# Minibinder variants against the regulatory protein RecX

The target is the regulatory protein RecX from Gammaproteobacteria.

Target sequence: MTEVKRYSPEAKARASALGSLAMREHSAVELRQKLINKKHDAEIVEKLIIELIEENLLSDERFAESYWRVRSSKGYGATRINKELQMKGVPDRLIQTTKLVANVDFFALIESVYEKKYKSMPIQDYKERAKRQAFLYRRGFDTDLIKTVIN

Starting minibinder sequence: MPEQIIKEAEELAKSKDPEYIANGLAILMFALYMQSGKITKEEIVKIFEKFLRERFKENGIDDEELIKKYVKEFKEFLEEYEKEE

In silico complex, binder last:
């Protein structure tokens, strides 16, 4: 242990990863991509990801649970959050289990998002109805939920 | 932030390698920035530079260009955080 390991490419990659994890939770896929984009060696990055998972510093489960809560609090619905988690490499089983654990009330959420955007302004024609539906659809609310606020 | 990350950052900041010093200080200053809620981005950058210069001086590192590089990198780290927020 008298070697200068802390100047190695491995130590540099780890310091970079710790910086990212200090900001927030990451998925394994997301952190790997960040480190590759910063030009760390791919083989070193893969070994580091495994080590960080074993140390419980990196967890797809914690990332996904936090992501459900944070994104929904910003007004995004379940369909969009699910797709975003898939793109970040979270396994579908974890997406579903963490959704249940996070326990977001998407019925209350769509009502809040709709009220904030439109207040009590009445829908005057079919073009306005379609525009409001498209907005809520882009936010990630499914058709059944949209019907609860737009009939 | 995990306590393990803080402890590792403290060890990095105490090293003699200028890059490790800068990385360790960046994590510690980010933790302080998030805890306070009252420190502005400009203030925490000045605090980072102050500690970086002190640690470089203590280790006989006299390299103004390197200090400027790490200060710029800390600013970019904070900007990345804001973009992802």
């Amino acid at each position: 242990m008298t070697e200068v390991k802390r100047y190695s490419p491995e130590a540099k990659a780890r310091a970079s990863a710790l910086g990212s994890l200090a900001m927030r939770e990451h998925s394994a896929v997301e952190l790997r991509q960040k480190l590759i984009n910063k030009k760390h060696d791919a083989e070193i990055v893969e070994k580091l990801i495994i080590e960080l998972i074993e140390e419980n510093l990196l967890s797809d489960e914690r990332f996904a649970e936090s992501y459900w809560r944070v994104r929904s609090s910003k007004g995004y619905g379940a369909t969009r959050i699910n797709k975003e988690l898939q793109m970040k490499g979270v396994p579908d089983r974890l997406i579903q289990t963490t959704k249940l654990v996070a326990n977001v009330d998407f019925f209350a959420l769509i009502e809040s998002v709709y009220e904030k955007k439109y207040k009590s302004m009445p829908i005057q024609d079919y073009k306005e109805r379609a525009k409001r539906q498209a907005f809520l659809y882009r936010r990630g609310f499914d058709t059944d939920l949209i019907k609860t606020v737009i009939n | 932030m995990p306590e393990q990350i803080i402890k590792e950052a403290e060890e990095l900041a105490k090293s003699k390698d200028p890059e490790y010093i800068a990385n360790g200080l960046a994590i510690l200053m980010f933790a302080l920035y998030m805890q306070s809620g009252k420190i502005t981005k400009e203030e925490i950058v000045k605090i980072f530079e102050k500690f970086l210069r002190e640690r470089f001086k203590e280790n006989g590192i006299d390299d103004e260009e390197l200090i400027k590089k790490y200060v710029k990198e800390f600013k970019e780290f904070l900007e990345e955080y804001e973009k992802e927020e």

All structures and effects on binding described here come from computation, not from experiment.

## Helix 1 and the N terminus

The first mutant carries E8W in binder helix 1. In the starting design, which serves as the reference, Glu8 forms a salt bridge with target Arg14, rests against Leu18 and lies near the like charge of Glu55. If tested, E8W is expected to come out behind the reference. The mutant cannot be placed reliably on the target, so its contacts are unknown. Losing the salt bridge and adding a bulky ring probably outweigh any relief from charge repulsion.

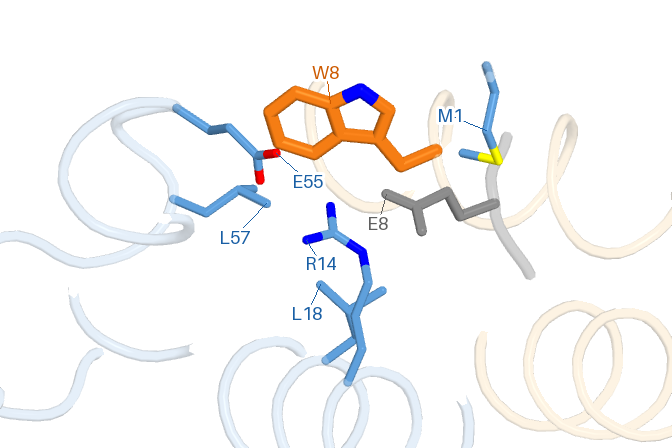
E8W is shown with the old side chain in gray, the new one in orange, and target residues including Arg14, Leu18 and Glu55 in blue. Here and below, any dashes link polar atoms that lie close in one sampled model; the text counts only contacts that most of the models share.

M1F replaces the binder's N-terminal methionine, which touches target Ala22. For the binder in complex with RecX, this is predicted to be an affinity-reducing change. No dependable bound structure emerges. A rigid ring may fit this spot less easily than a flexible chain, and Met1 stays.

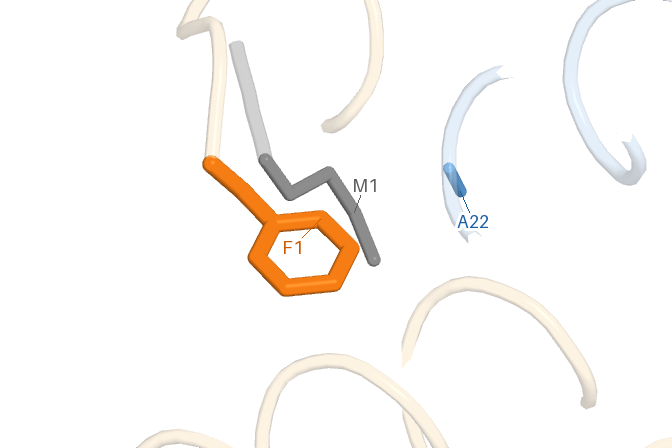
M1F is shown beside target Ala22.

## Helices 2 and 4, opposite target Ala15 to Met23

F77Y adds a hydroxyl to a ring in binder helix 4 that lies against target Gly19 and Met23. The computed binding call is a large gain. Tyr77 keeps those contacts and forms a hydrogen bond to the Gly19 backbone, although binder Phe30 loses touch with target Ala22. Glycine leaves its backbone accessible, which plausibly lets the ring lie close while the hydroxyl fixes it in place. This mutant becomes the reference.

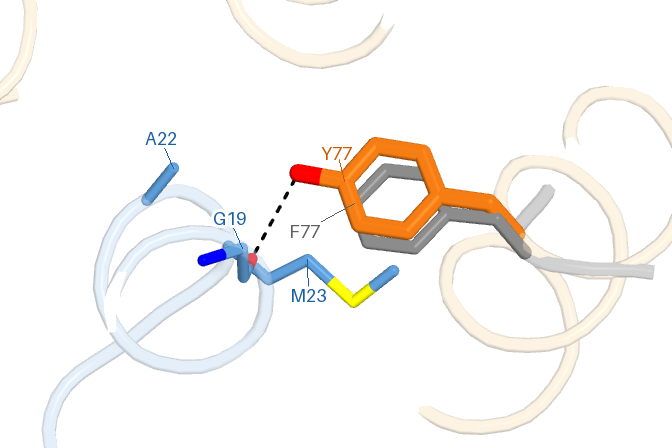
F77Y is shown with target Gly19, Ala22 and Met23.

Y77I exchanges that tyrosine, with its bond to target Gly19 and its contact with Met23, for a branched aliphatic residue. Predicted affinity for the target worsens sharply, and the bound arrangement becomes uncertain. Isoleucine is shorter and has no hydroxyl, so hydrophobic character alone appears insufficient here. Tyr77 is retained.

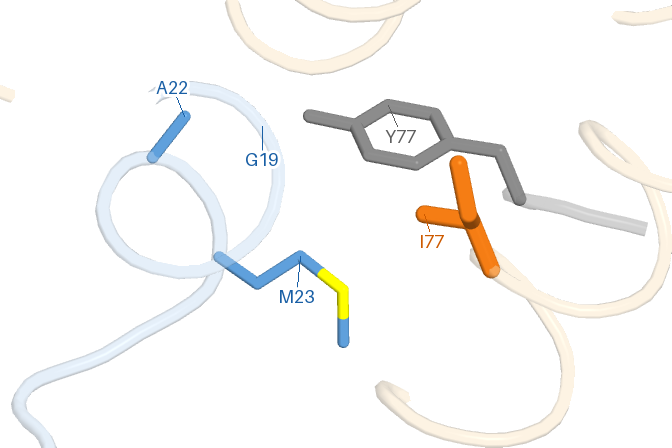
Y77I appears against target Gly19, Ala22 and Met23.

F30V shortens a side chain in binder helix 2 that contacts target Met23. In a test, this mutant is predicted to fall far behind the reference. Its position on the target is unresolved. Valine probably cannot reach as far as the ring does, and its β-branching is also less favorable in a helix. The reference keeps Phe30.

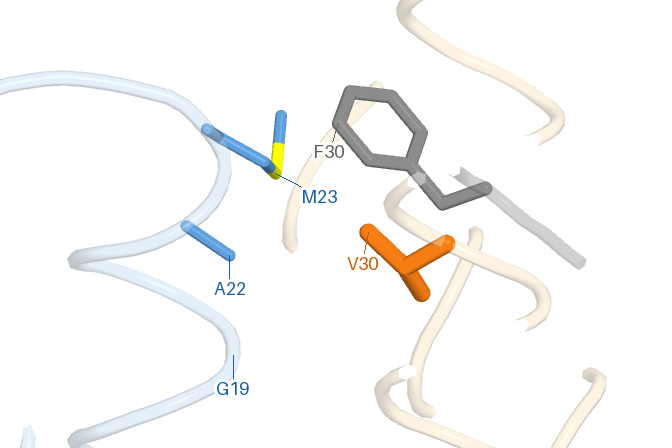
F30V is drawn with target Gly19, Ala22 and Met23.

I27N puts a polar amide one turn earlier in helix 2, where binder Ile27 sits against target Leu18 and Gly19. The replacement is modelled as strongly affinity-reducing and is not kept. There is no trustworthy complex to inspect, but an amide on this nonpolar patch would likely give up water without finding compensating hydrogen bonds.

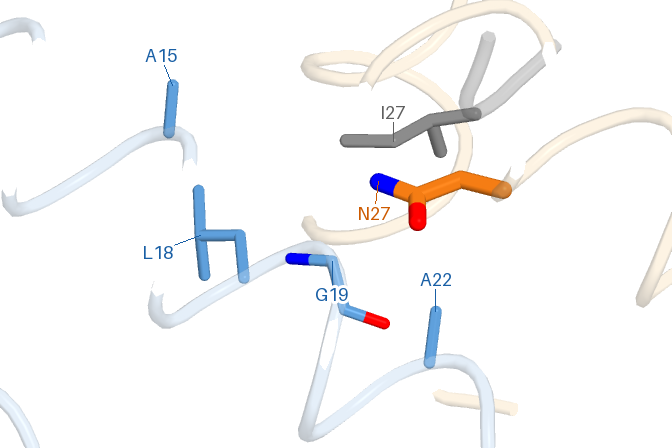
I27N is shown among target Ala15, Leu18, Gly19 and Ala22.

N23A trims binder Asn23, another turn back along helix 2, where it touches target Ala15. The predicted binding call is a gain. Ala23 only grazes Ala15, while binder Tyr20 regains a contact with target Lys12 seen in the starting design and binder Glu85 makes a backbone hydrogen bond to target Lys74. The benefit may come from removing a polar group from a close approach, or from alanine's preference for helices. N23A joins F77Y in the reference.

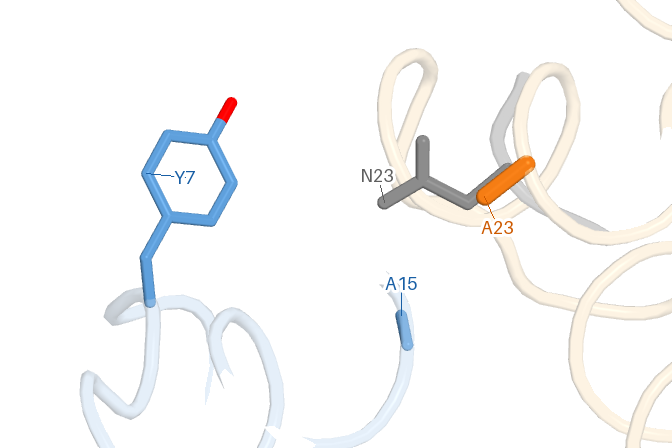
N23A is shown with target Tyr7 and Ala15.

## The binder's loops and its helices 1 and 4

D17T alters the loop before binder helix 2, where Asp17 leans on target Tyr7. Computed affinity is roughly maintained. Thr17 still touches Tyr7 and adds a hydrogen bond to the backbone of target Arg6, but binder Tyr20 loses its contact with target Lys12. These changes may offset each other, and the replacement is not carried forward.

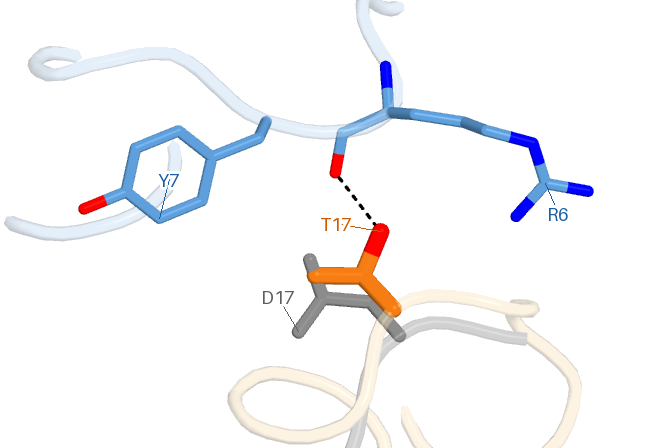
D17T is drawn next to target Arg6 and Tyr7.

Y77W enlarges the helix 4 ring that covers target Gly19 and Met23 and bonds to the Gly19 backbone. If tested, it is expected to finish far behind the reference. Trp77 touches the same residues, but the hydrogen bond is gone and binder Glu80 no longer contacts target Met23. The indole apparently cannot put its donor where the tyrosine hydroxyl sits, and its bulk may disturb its neighbors. Tyrosine stays.

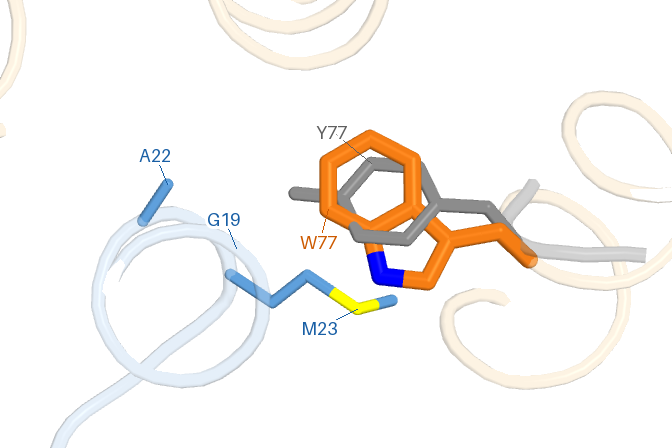
Y77W is shown facing target Gly19, Ala22 and Met23.

Q4E introduces a charge in binder helix 1, where Gln4 hydrogen-bonds to target Glu55 and rests on Leu57. In the modelled complex, this is an affinity-reducing change. Glu4 lacks the hydrogen bond and only brushes Leu57, and binder Ile5 loses its contact with that leucine. Repulsion from Glu55 probably pushes this end of the helix away. The reference keeps Gln4.

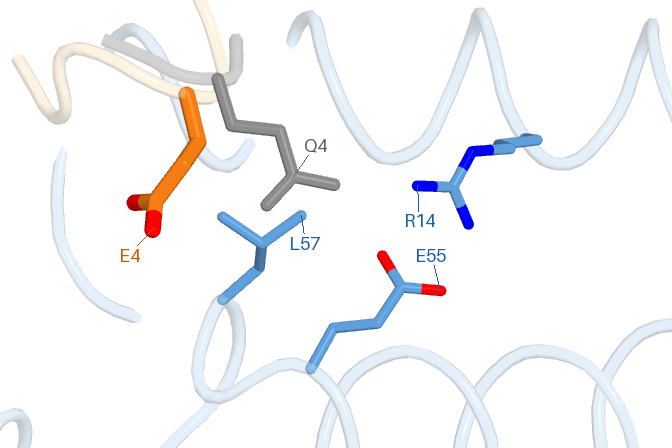
Q4E appears with target Arg14, Glu55 and Leu57.

E84D shortens an acidic residue at the end of binder helix 4 that lies along target Arg24 and forms a salt bridge with it. The computed binding call is essentially no change. Asp84 preserves both interactions and adds a backbone hydrogen bond to target Lys74. The long, flexible arginine can probably meet either acid. Glu84 remains in the reference.

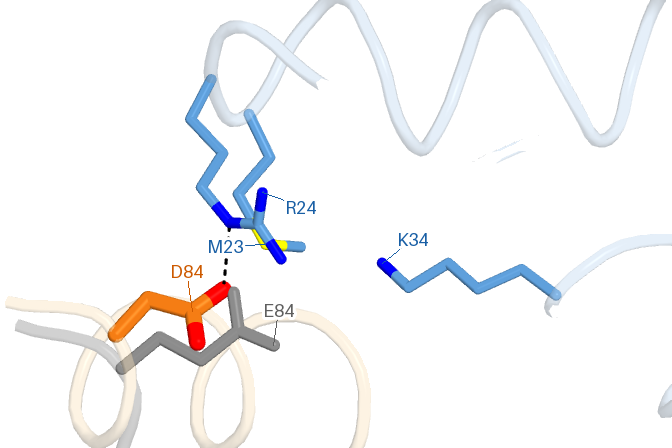
E84D is shown with target Met23, Arg24 and Lys34.

D17I places a hydrophobic side chain at the binder loop position where aspartate touches target Tyr7. Predicted affinity stays about the same. Ile17 contacts both Arg6 and Tyr7 of the target, which suggests, as the threonine mutant does, that extra contact with this target loop is worth little. Asp17 is kept.

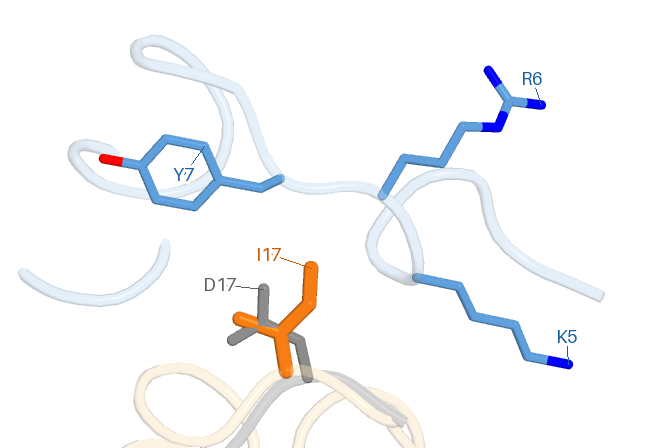
D17I is drawn beside target Lys5, Arg6 and Tyr7.

P2V replaces the proline just before binder helix 1, which sits against target Leu57. This mutant is predicted to trail the reference by a wide margin. Val2 makes no lasting contact with the target, binder Met1 leaves target Ala22, and binder Gln4 loses its hydrogen bond to target Glu55. Proline's restricted backbone seems to position the whole N-terminal segment, and it is retained.

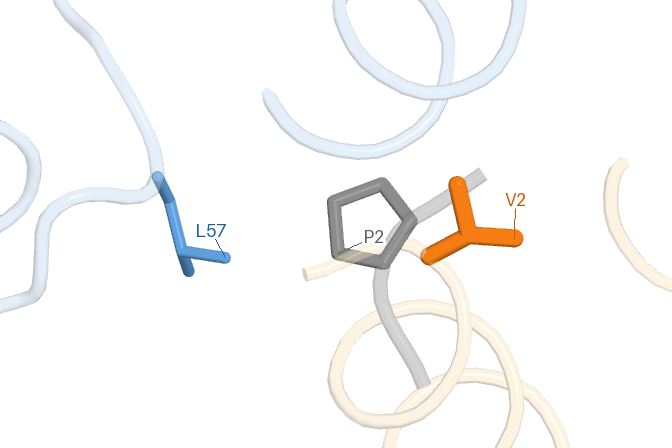
P2V is shown next to target Leu57.

## Aromatic positions along target Ala11 to Met23

F30L substitutes leucine for the ring in binder helix 2 that touches target Met23. The replacement is computed to be about affinity-neutral. Leu30 reaches both Ala22 and Met23, while binder Asp17 loses contact with target Tyr7. Taken with the valine mutant, this suggests that the position needs a nonpolar side chain of sufficient length, aromatic or not. The reference keeps Phe30.

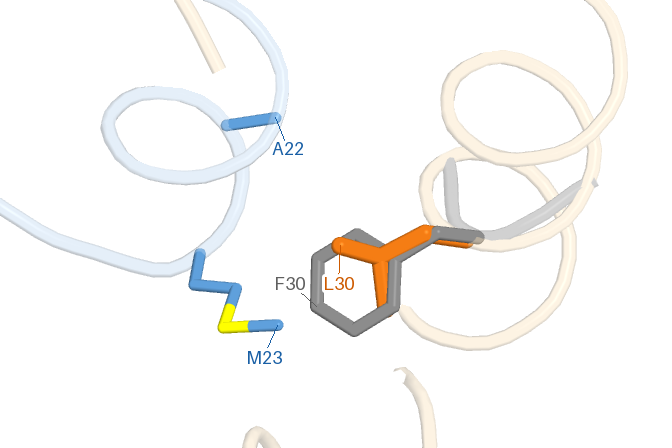
F30L appears with target Ala22 and Met23.

Y20L changes the start of binder helix 2, where Tyr20 lies against target Ala11 and Lys12. The modelled binding call is a gain. Leu20 touches the same residues, and binder Asp17 now forms a salt bridge with Lys12. The smaller side chain may give the lysine room to reach the aspartate while preserving the nonpolar contact. Y20L is carried into the reference.

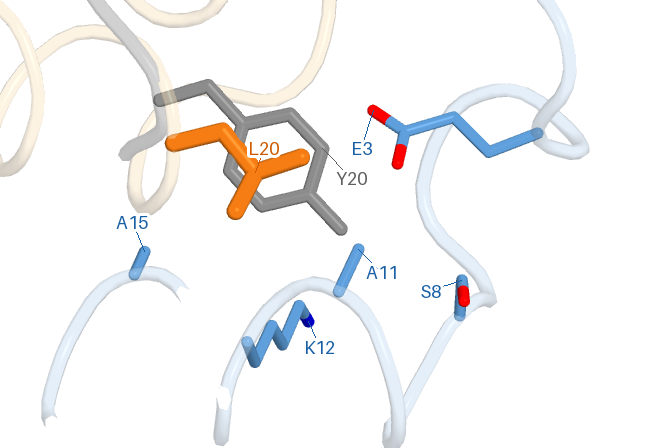
Y20L is shown with target Glu3, Ser8, Ala11, Lys12 and Ala15.

Y77E puts a carboxylate in place of the helix 4 tyrosine that bonds to the backbone of target Gly19 and covers Gly19 and Met23. Predicted affinity for the target worsens. Glu77 touches only Met23, and binder Glu80 loses both its contact with Met23 and its salt bridge with target Lys34. A charged glutamate offers neither a flat ring nor a hydrogen-bond donor, which likely explains why it fails to engage Gly19. The replacement is not kept.

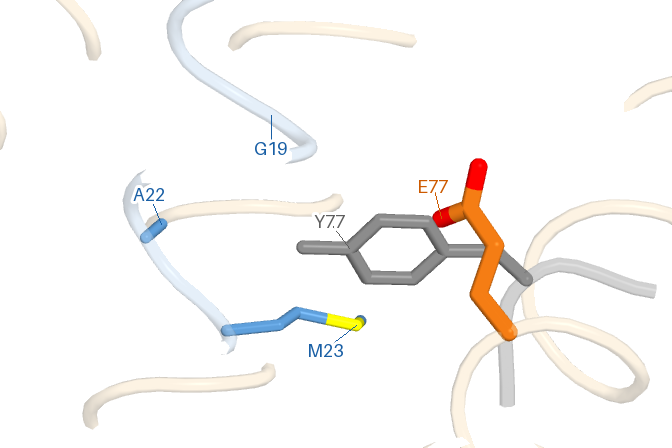
Y77E is drawn against target Gly19, Ala22 and Met23.

## The complete interface

The best design in the series is N23A+Y20L+F77Y. It is predicted to bind far better than the starting design, and its interface is modelled with confidence.

Final minibinder sequence: MPEQIIKEAEELAKSKDPELIAAGLAILMFALYMQSGKITKEEIVKIFEKFLRERFKENGIDDEELIKKYVKEFKEYLEEYEKEE

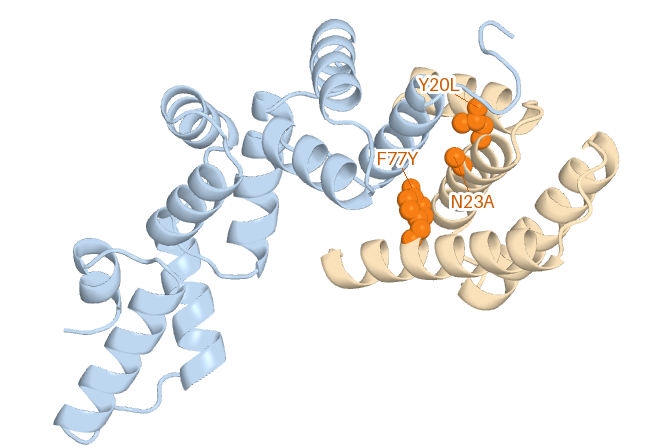
The whole final complex is shown with the target in pale blue, the binder in pale orange and the side chains that differ from the start as orange spheres.

## What RecX wants from a binder

The predictions favor a binder that covers the largely nonpolar face of the target helix from Ala11 to Met23. At binder position 77, they prefer tyrosine, whose ring lies on target Gly19 and Met23 while its hydroxyl bonds to the backbone. Phenylalanine, isoleucine, tryptophan and glutamate all rank below it. Along binder helix 2, they favor leucine over tyrosine at 20, a small alanine at 23, a hydrophobic isoleucine at 27, and phenylalanine or leucine at 30.

Near the binder's N terminus, the predictions favor keeping Met1 against target Ala22, Pro2 against Leu57, a neutral Gln4 bonded to Glu55, and Glu8 paired with Arg14. Other acidic binder residues meet the target's basic ones, with Asp17 and Glu19 at Lys12, Glu80 at Lys34 and Glu84 at Arg24. Position 84 accepts either acid. Position 17 tolerates threonine or isoleucine alongside Tyr20, but neither is evaluated with Leu20, where Asp17 forms its salt bridge.

The predictions argue against large aromatic rings at binder positions 1 and 8, valine at 2 or 30, a polar side chain at 27, a negative charge at 4, and replacements at 77 that give up the hydrogen bond to the backbone of target Gly19.